The chemical problem at this site was how to grip a surface that mixes exposed aliphatic side chains with small and polar residues, spread over a strand and a neighboring helix. A binder had to cover the nonpolar parts closely while leaving the polar groups with partners or access to water.

The target was UPF0235 protein E6G90_06075 from an Alphaproteobacteria bacterium, possibly a single domain of it: MPDHPLTLTGDGLRVAVRLAPQAKFDRLLGTAVAADGGRALKVSVTAPARGGRANEALLQLLARAWHLPRRNLSIVAGAASRNKTVRVTGDPGQLIAKLSAEIASLPGL

The starting binder was a 113-residue nanobody: DVQLVESGGGLVQPGGSLRLSCAASESIGEHERMAWYRQGPGEQRELVAVIPTETIKIYADSVKGRFTISRDNAKNMVYLLMSNLRPEDTAVYYCNRLNGGPWGQGTQVTVSS

In silico complex, binder last:
Amino acid sequence: MPDHPLTLTGDGLRVAVRLAPQAKFDRLLGTAVAADGGRALKVSVTAPARGGRANEALLQLLARAWHLPRRNLSIVAGAASRNKTVRVTGDPGQLIAKLSAEIASLPGL
Amino acid sequence: DVQLVESGGGLVQPGGSLRLSCAASESIGEHERMAWYRQGPGEQRELVAVIPTETIKIYADSVKGRFTISRDNAKNMVYLLMSNLRPEDTAVYYCNRLNGGPWGQGTQVTVSS
């Protein structure tokens, strides 16, 4: 059935993200089906796409939304793409407890 | 103390399917995050699938697309449907609360070519 944007890893989670830069708001928008059939977390940021600013705004927004240290988040794929993979380090059980409720409350697209 | 008993393991050929069951001795609680782990020969126990809610299911990359976790709270059961099994899926499989509880005996899954 539908995939979830989260994938378990040995050192935490990976999150599939679709980023919209230069938007009106910094906001978690919901989940959407990606071109490969998987699900991604849709996120908008006001920051421009250039100079890594949108990437940093994304990571700051996620860290704030999930109450995680910024240093535990990094982009591991798709740095120059709207479709990104974000690594979140930490205990997978604790991370899932925090993130699953937040993601479940978002609208599906 | 909730006791969890795993069952449904066995010997299966590559490409085959198995359905694992996890029976709880009492109500698990609808908010309890349940999970399946596995431990292969000489390896550390690894988290394979988590069901934080009836609708949210999260998987390790190695099993995504092949395994499906589910739960039936009315029956105090958690399941793992495994399909397209591979030799590297050979392990003792355990169910538990995420970040919780004592381990059961597990159920052996052997995928033999």

All structures and binding verdicts here came from computation, not experiment. Residues are numbered sequentially along each chain, without an antibody numbering scheme. Each mutant carried one substitution and was compared with the template, the best design up to that point.

## Mutant 1: Y59->I

Y59->I replaced a CDR2 tyrosine whose contact with the target was a backbone-to-backbone hydrogen bond to target L8. Predicted binding went down. I59 kept that bond, but binder V50 stopped packing against target L8. The tyrosine ring may have supported the binder's local structure, since it made no direct contact with the target.

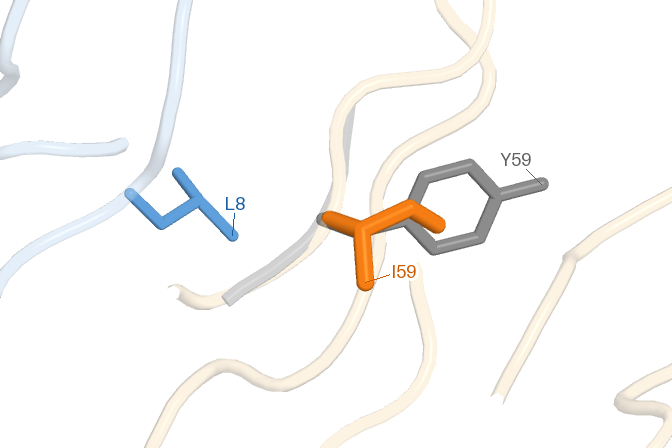
Y59->I beside target L8, with the old side chain in gray, the new one in orange and the target in blue. Here and below, any dashes link polar atoms that lie close in one sampled model; only those that persist from model to model count as bonds in the text.

## Mutant 2: L98->W

In CDR3, L98->W put a double ring in place of a leucine that rested on G93 and I96 of the target helix. This variant was dropped, with much worse predicted binding. It could not be placed reliably on the target. Glycine lets a partner approach the helix backbone closely, and tryptophan was probably too bulky for such a close fit.

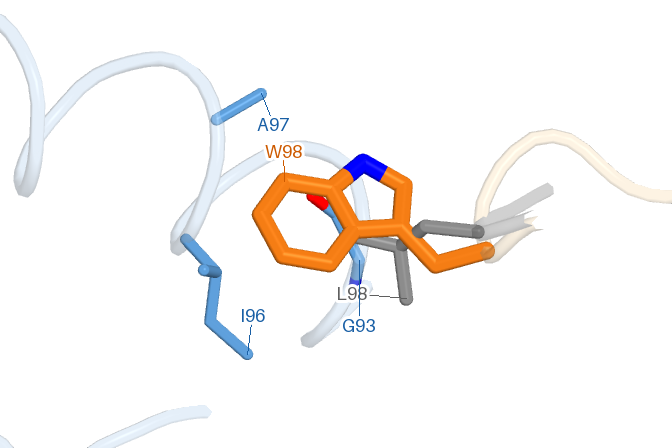
L98->W with target G93, I96 and A97.

## Mutant 3: Y59->V

Y59->V put a small branched side chain on the CDR2 residue that hydrogen-bonded to the backbone of target L8. Here, predicted binding suffered badly. The bond survived, and binder V50 again lost its contact with target L8. These changes matched those seen with isoleucine, so they did not explain the larger penalty.

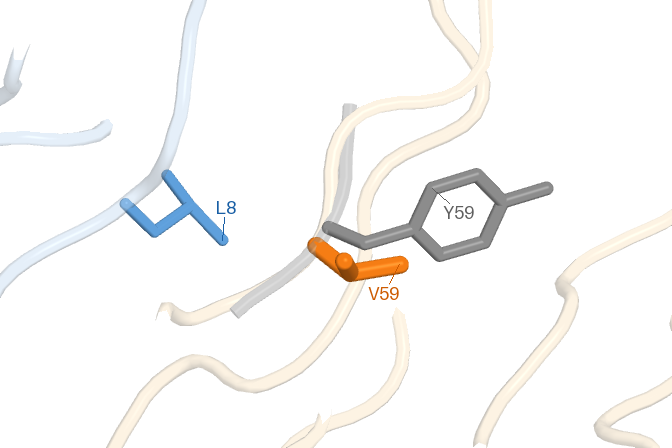
Y59->V with target L8.

## Mutant 4: L98->F

L98->F tried a single aromatic ring where the leucine met target G93 and I96. With it swapped in, the nanobody was predicted to be a far weaker binder. No dependable binding arrangement emerged. Phenylalanine is as nonpolar as leucine, which suggested that its size and rigid, flat shape were the trouble.

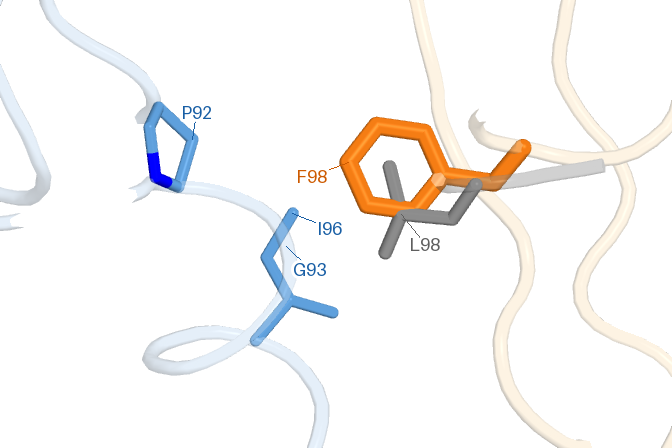
L98->F with target P92, G93 and I96.

## Mutant 5: I58->F

I58->F altered a CDR2 residue that touched target H4, L6, L8 and I96, bridging the N-terminal segment and the helix. Once it was introduced, the predicted verdict was severe impairment. The model could not settle on a placement. A side chain with neighbors on so many sides probably had little room to grow into a ring.

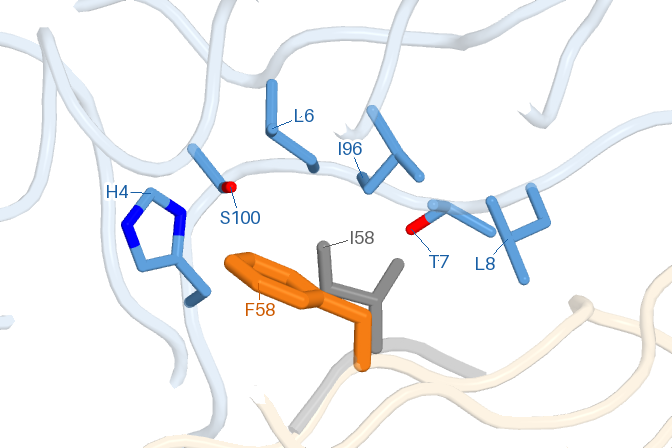
I58->F among target H4, L6, T7, L8, I96 and S100.

## Mutant 6: Y59->T

Y59->T offered a short hydroxyl-bearing side chain at the backbone link to target L8. Against the template, predicted binding was worse. The hydrogen bond remained, while the packing of binder V50 on target L8 disappeared. Retaining a hydroxyl on a much shorter side chain was apparently no substitute for tyrosine.

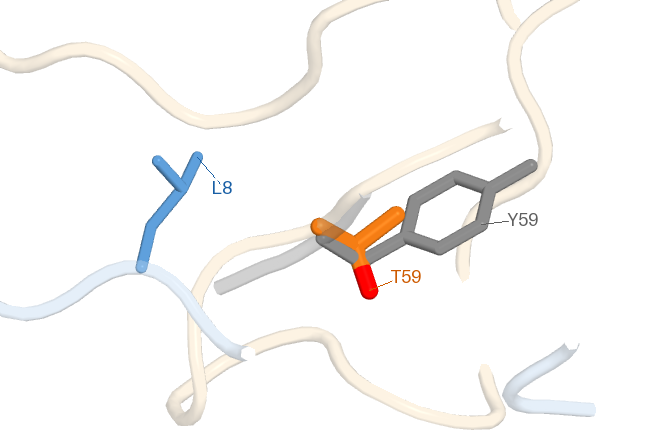
Y59->T with target L8.

## Mutant 7: I56->V

I56->V trimmed one carbon from a CDR2 residue that lay against target H4. Predicted binding stayed about where it was, and the template was retained. Valine still reached target H4, so the missing carbon appeared to contribute little.

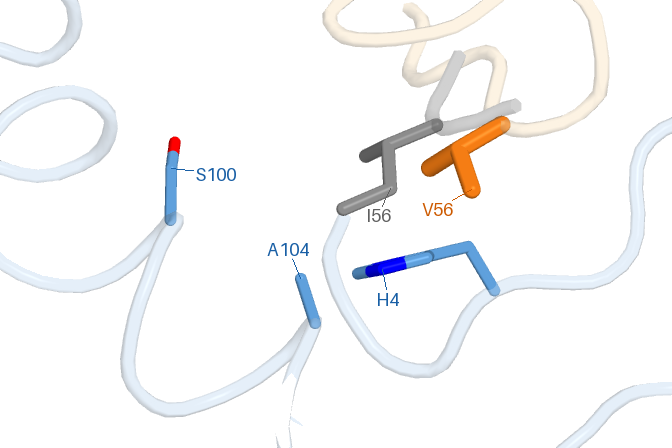
I56->V with target H4, S100 and A104.

## Mutant 8: L98->R

L98->R brought a long, positively charged side chain to the contact with target G93 and I96. This mutant was discarded, as it was predicted to bind far worse. Its position on the target was uncertain. Arginine probably shared the size problem of the aromatic residues, with the added cost of burying a charge against a nonpolar patch.

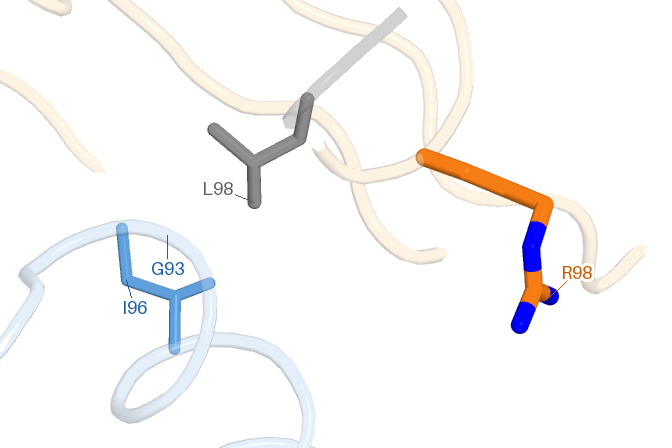
L98->R with target G93 and I96.

## Mutant 9: I58->L

I58->L kept the size of the side chain nestled among target H4, L6, L8 and I96, but moved its branch point. Binding suffered in the prediction. Leucine touched all the same residues, so the contacts alone gave no explanation. Isoleucine's shape may have fitted more snugly, or its branching near the backbone may have better suited the local conformation.

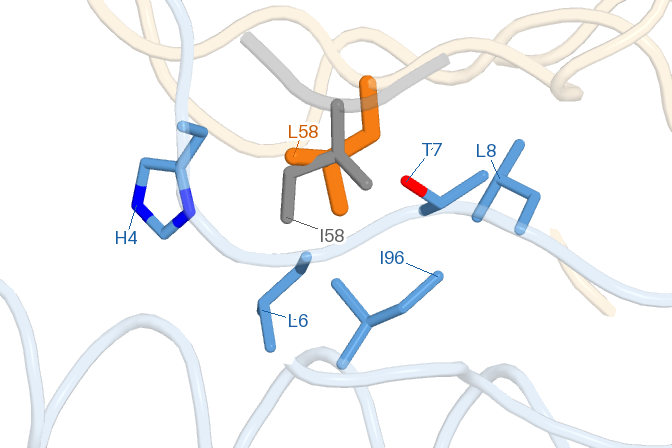
I58->L among target H4, L6, T7, L8 and I96.

## Mutant 10: Y59->L

Y59->L placed a nonpolar side chain, branched farther from the backbone, at the hydrogen bond to target L8. The swap left a weaker predicted binder. Once more the bond held and binder V50 lost its packing on target L8. All the replacements for Y59 had lacked its ring, which pointed to an indirect structural role for the aromatic group.

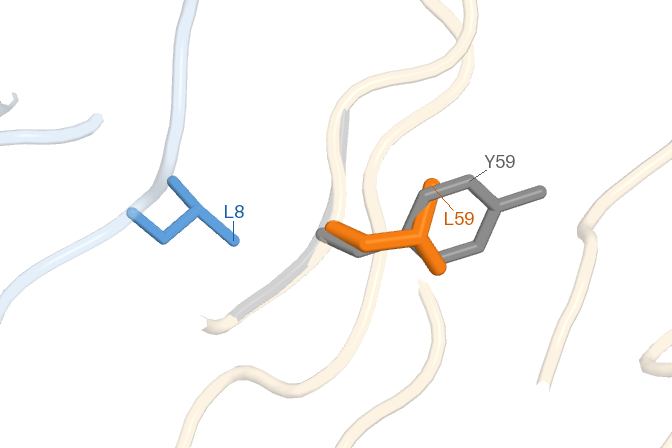
Y59->L with target L8.

## Mutant 11: P52->L

P52->L exchanged a CDR2 proline, which sat against S100 of the target helix, for a longer and more flexible residue. The predicted verdict was improvement, and this mutant became the template.

L52 only grazed target I96 and S100, so the contacts explained little of the gain. Longer reach toward the helix, or a backbone freed from proline's constraint, may have helped. Binder V50 also loosened on target L8, suggesting that this loss alone had not caused the penalties at position 59.

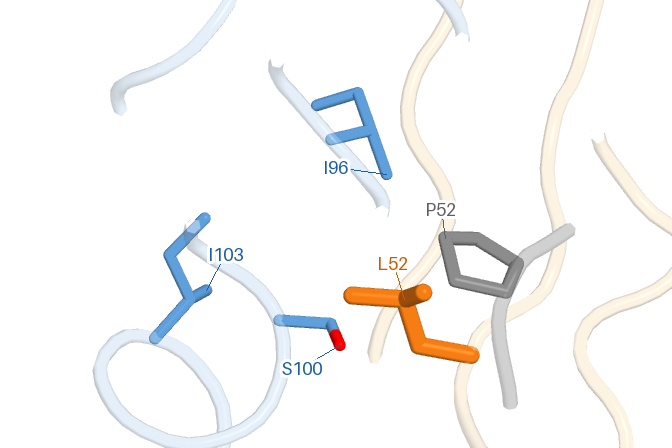
P52->L with target I96, S100 and I103.

## Mutant 12: L52->V

L52->V shortened the new leucine, which lightly touched target I96 and S100. Compared with the updated template, the prediction was for worse binding.

Valine brushed the same residues, and binder I58 picked up target T7. However, binder L47 lost target P92, binder L98 lost target A97, and binder D61 lost a backbone hydrogen bond to target L8. These scattered changes suggested that the shorter side chain altered how the whole nanobody sat.

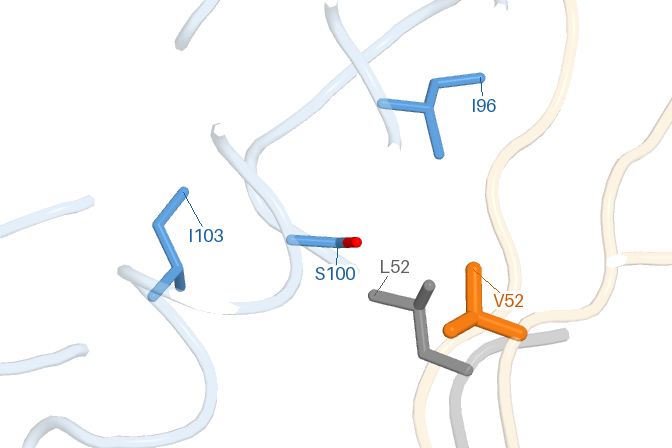
L52->V with target I96, S100 and I103.

## Mutant 13: V50->L

V50->L enlarged a CDR2 residue that by then made only glancing contact with target L8 and I96. Predicted binding fell sharply. L50 packed against target I96 but no longer touched target L8. The extra bulk may have wedged the surfaces apart, showing that a light contact need not mean spare room.

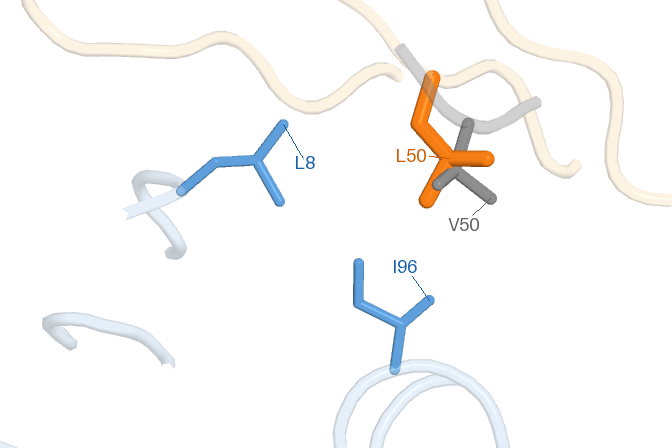
V50->L with target L8 and I96.

## Mutant 14: L52->S

L52->S put a small polar residue in place of the leucine that skimmed target I96 and S100. The variant was set aside because it was predicted to bind worse. Serine held no persistent contact with the target. As with valine, insufficient reach was a likely cause, and backbone freedom alone seemed not to account for leucine's advantage over proline.

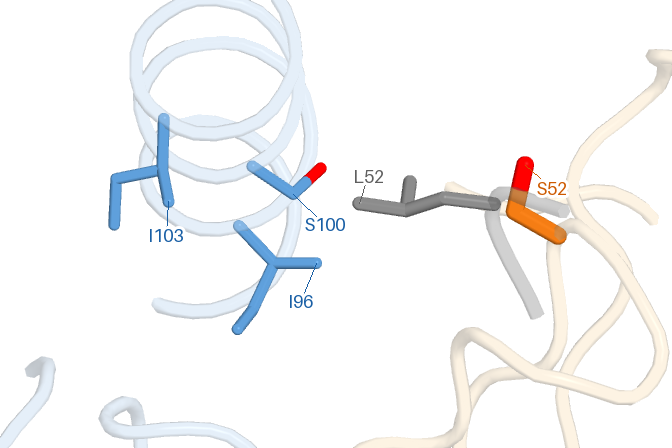
L52->S with target I96, S100 and I103.

## Mutant 15: R33->M

In CDR1, R33->M removed the charge from a residue that packed on target A97. On this substitution, predicted binding improved, and the mutant became the template. M33 kept target A97 and added target S100. A flexible, uncharged side chain probably suited these small helix residues, where arginine had formed no salt bridge to repay the cost of shedding water.

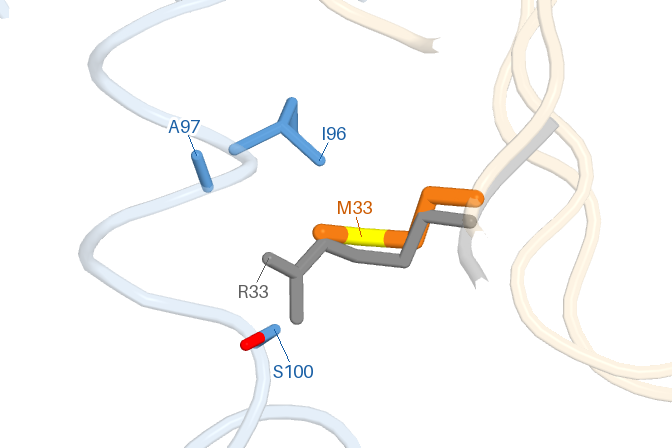
R33->M with target I96, A97 and S100.

## Mutant 16: I58->Q

I58->Q introduced a polar amide among target H4, L6, L8 and I96. The swap produced a much weaker predicted binder, with no trustworthy placement on the target. Burying an amide among mostly aliphatic neighbors was probably costly. Together with the phenylalanine and leucine results, this suggested that the position was sensitive to both shape and polarity.

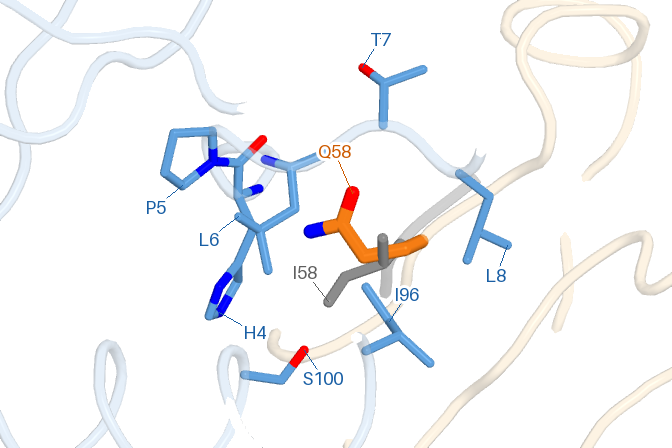
I58->Q among target H4, P5, L6, T7, L8, I96 and S100.

## Mutant 17: L98->P

L98->P put a compact ring in CDR3, where the template's leucine covered target G93, I96 and A97. The predicted verdict was essentially no change, so leucine stayed.

Proline kept target G93 and I96. Binder M33 shifted from target A97 to I96, binder V50 gained target I96, and binder L52 reached target A104. Meanwhile binder I58 lost target I96, and binder N99 lost its hydrogen bond to the backbone of target G93. The gains and losses apparently balanced, and proline presumably fitted because it avoided the bulk of the earlier replacements.

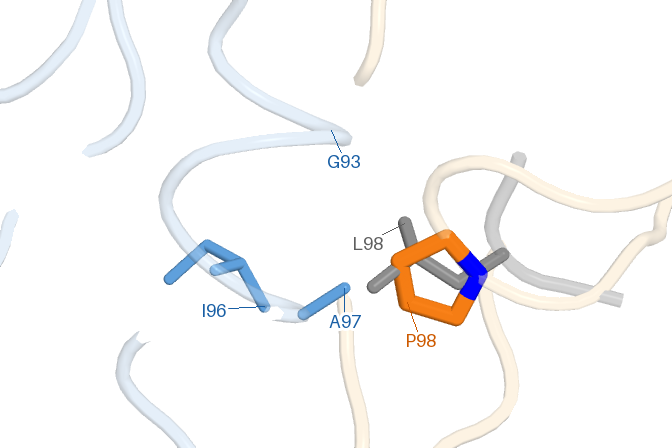
L98->P with target G93, I96 and A97.

## Mutant 18: L52->Q

L52->Q gave a polar tip to a side chain that, in this template, packed on target I96, S100 and I103. Predicted binding was roughly equivalent to the template's, and the substitution was not carried forward.

Q52 merely brushed target S100. Binder V50 gained target I96, but binder M33 lost target A97 and S100, and binder L98 lost target G93. The neutral result was hard to explain from these contacts. It hinted that length mattered more than nonpolar character here, although valine and serine had been tested before R33->M.

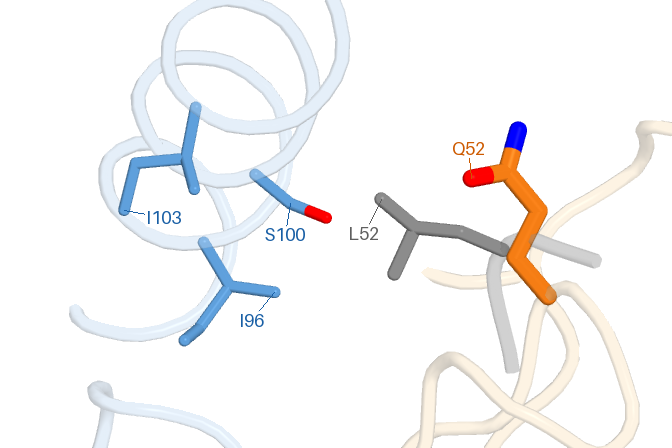
L52->Q with target I96, S100 and I103.

## Mutant 19: I56->Y

I56->Y placed a large, hydroxyl-bearing ring on the CDR2 residue that now lay against target I103 and A104. Predicted binding declined, and the template stood.

Y56 packed on target H4 and S100 and hydrogen-bonded to both. However, it gave up target I103 and A104, while binder M33 lost target A97 and binder L98 lost target G93. The new hydrogen bonds probably did not repay the lost packing along the helix.

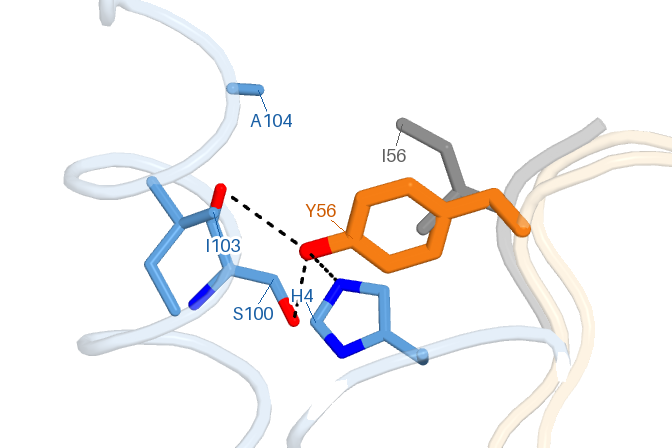
I56->Y with target H4, S100, I103 and A104.

## The resulting design

The best design was mutant 15, which carried P52->L and R33->M. It was predicted to bind far better than the starting nanobody, and its interface was modelled with confidence.

Its sequence was: DVQLVESGGGLVQPGGSLRLSCAASESIGEHEMMAWYRQGPGEQRELVAVILTETIKIYADSVKGRFTISRDNAKNMVYLLMSNLRPEDTAVYYCNRLNGGPWGQGTQVTVSS

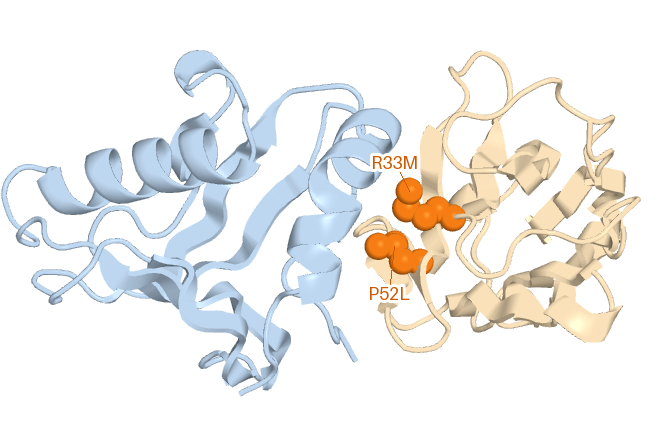
The whole final complex, with the target in pale blue, the binder in pale orange and the side chains that differ from the start as orange spheres.

## What the target wanted

On the target's strand side, the predictions favored isoleucine at binder position 58, between target H4, L6, L8 and I96, and tyrosine at position 59, whose backbone bonded to target L8. Framework residues completed this side, though none was varied. Binder L47 packed on target L8 and P92, binder D61 formed a salt bridge with target R14, and binder K64 hydrogen-bonded to target T7.

Along the target helix, the predictions favored uncharged side chains of modest bulk. Binder M33 covered target A97 and S100. Binder position 52 did best with enough length to approach target I96, S100 and I103, with leucine retained and glutamine tolerated. Binder position 56 suited a small aliphatic residue, with valine matching isoleucine in the starting template. Binder position 98 accepted leucine or proline over target G93 and I96, next to the untested binder N99, which hydrogen-bonded to the backbone of target G93.

The predictions argued against aromatic residues at binder positions 56, 58 and 98, arginine at 98, glutamine or even leucine at 58, enlarging V50, shortening L52 and replacing Y59 with a smaller side chain. Overall they favored close, well-shaped packing along the helix, with the contacts to the strand left intact.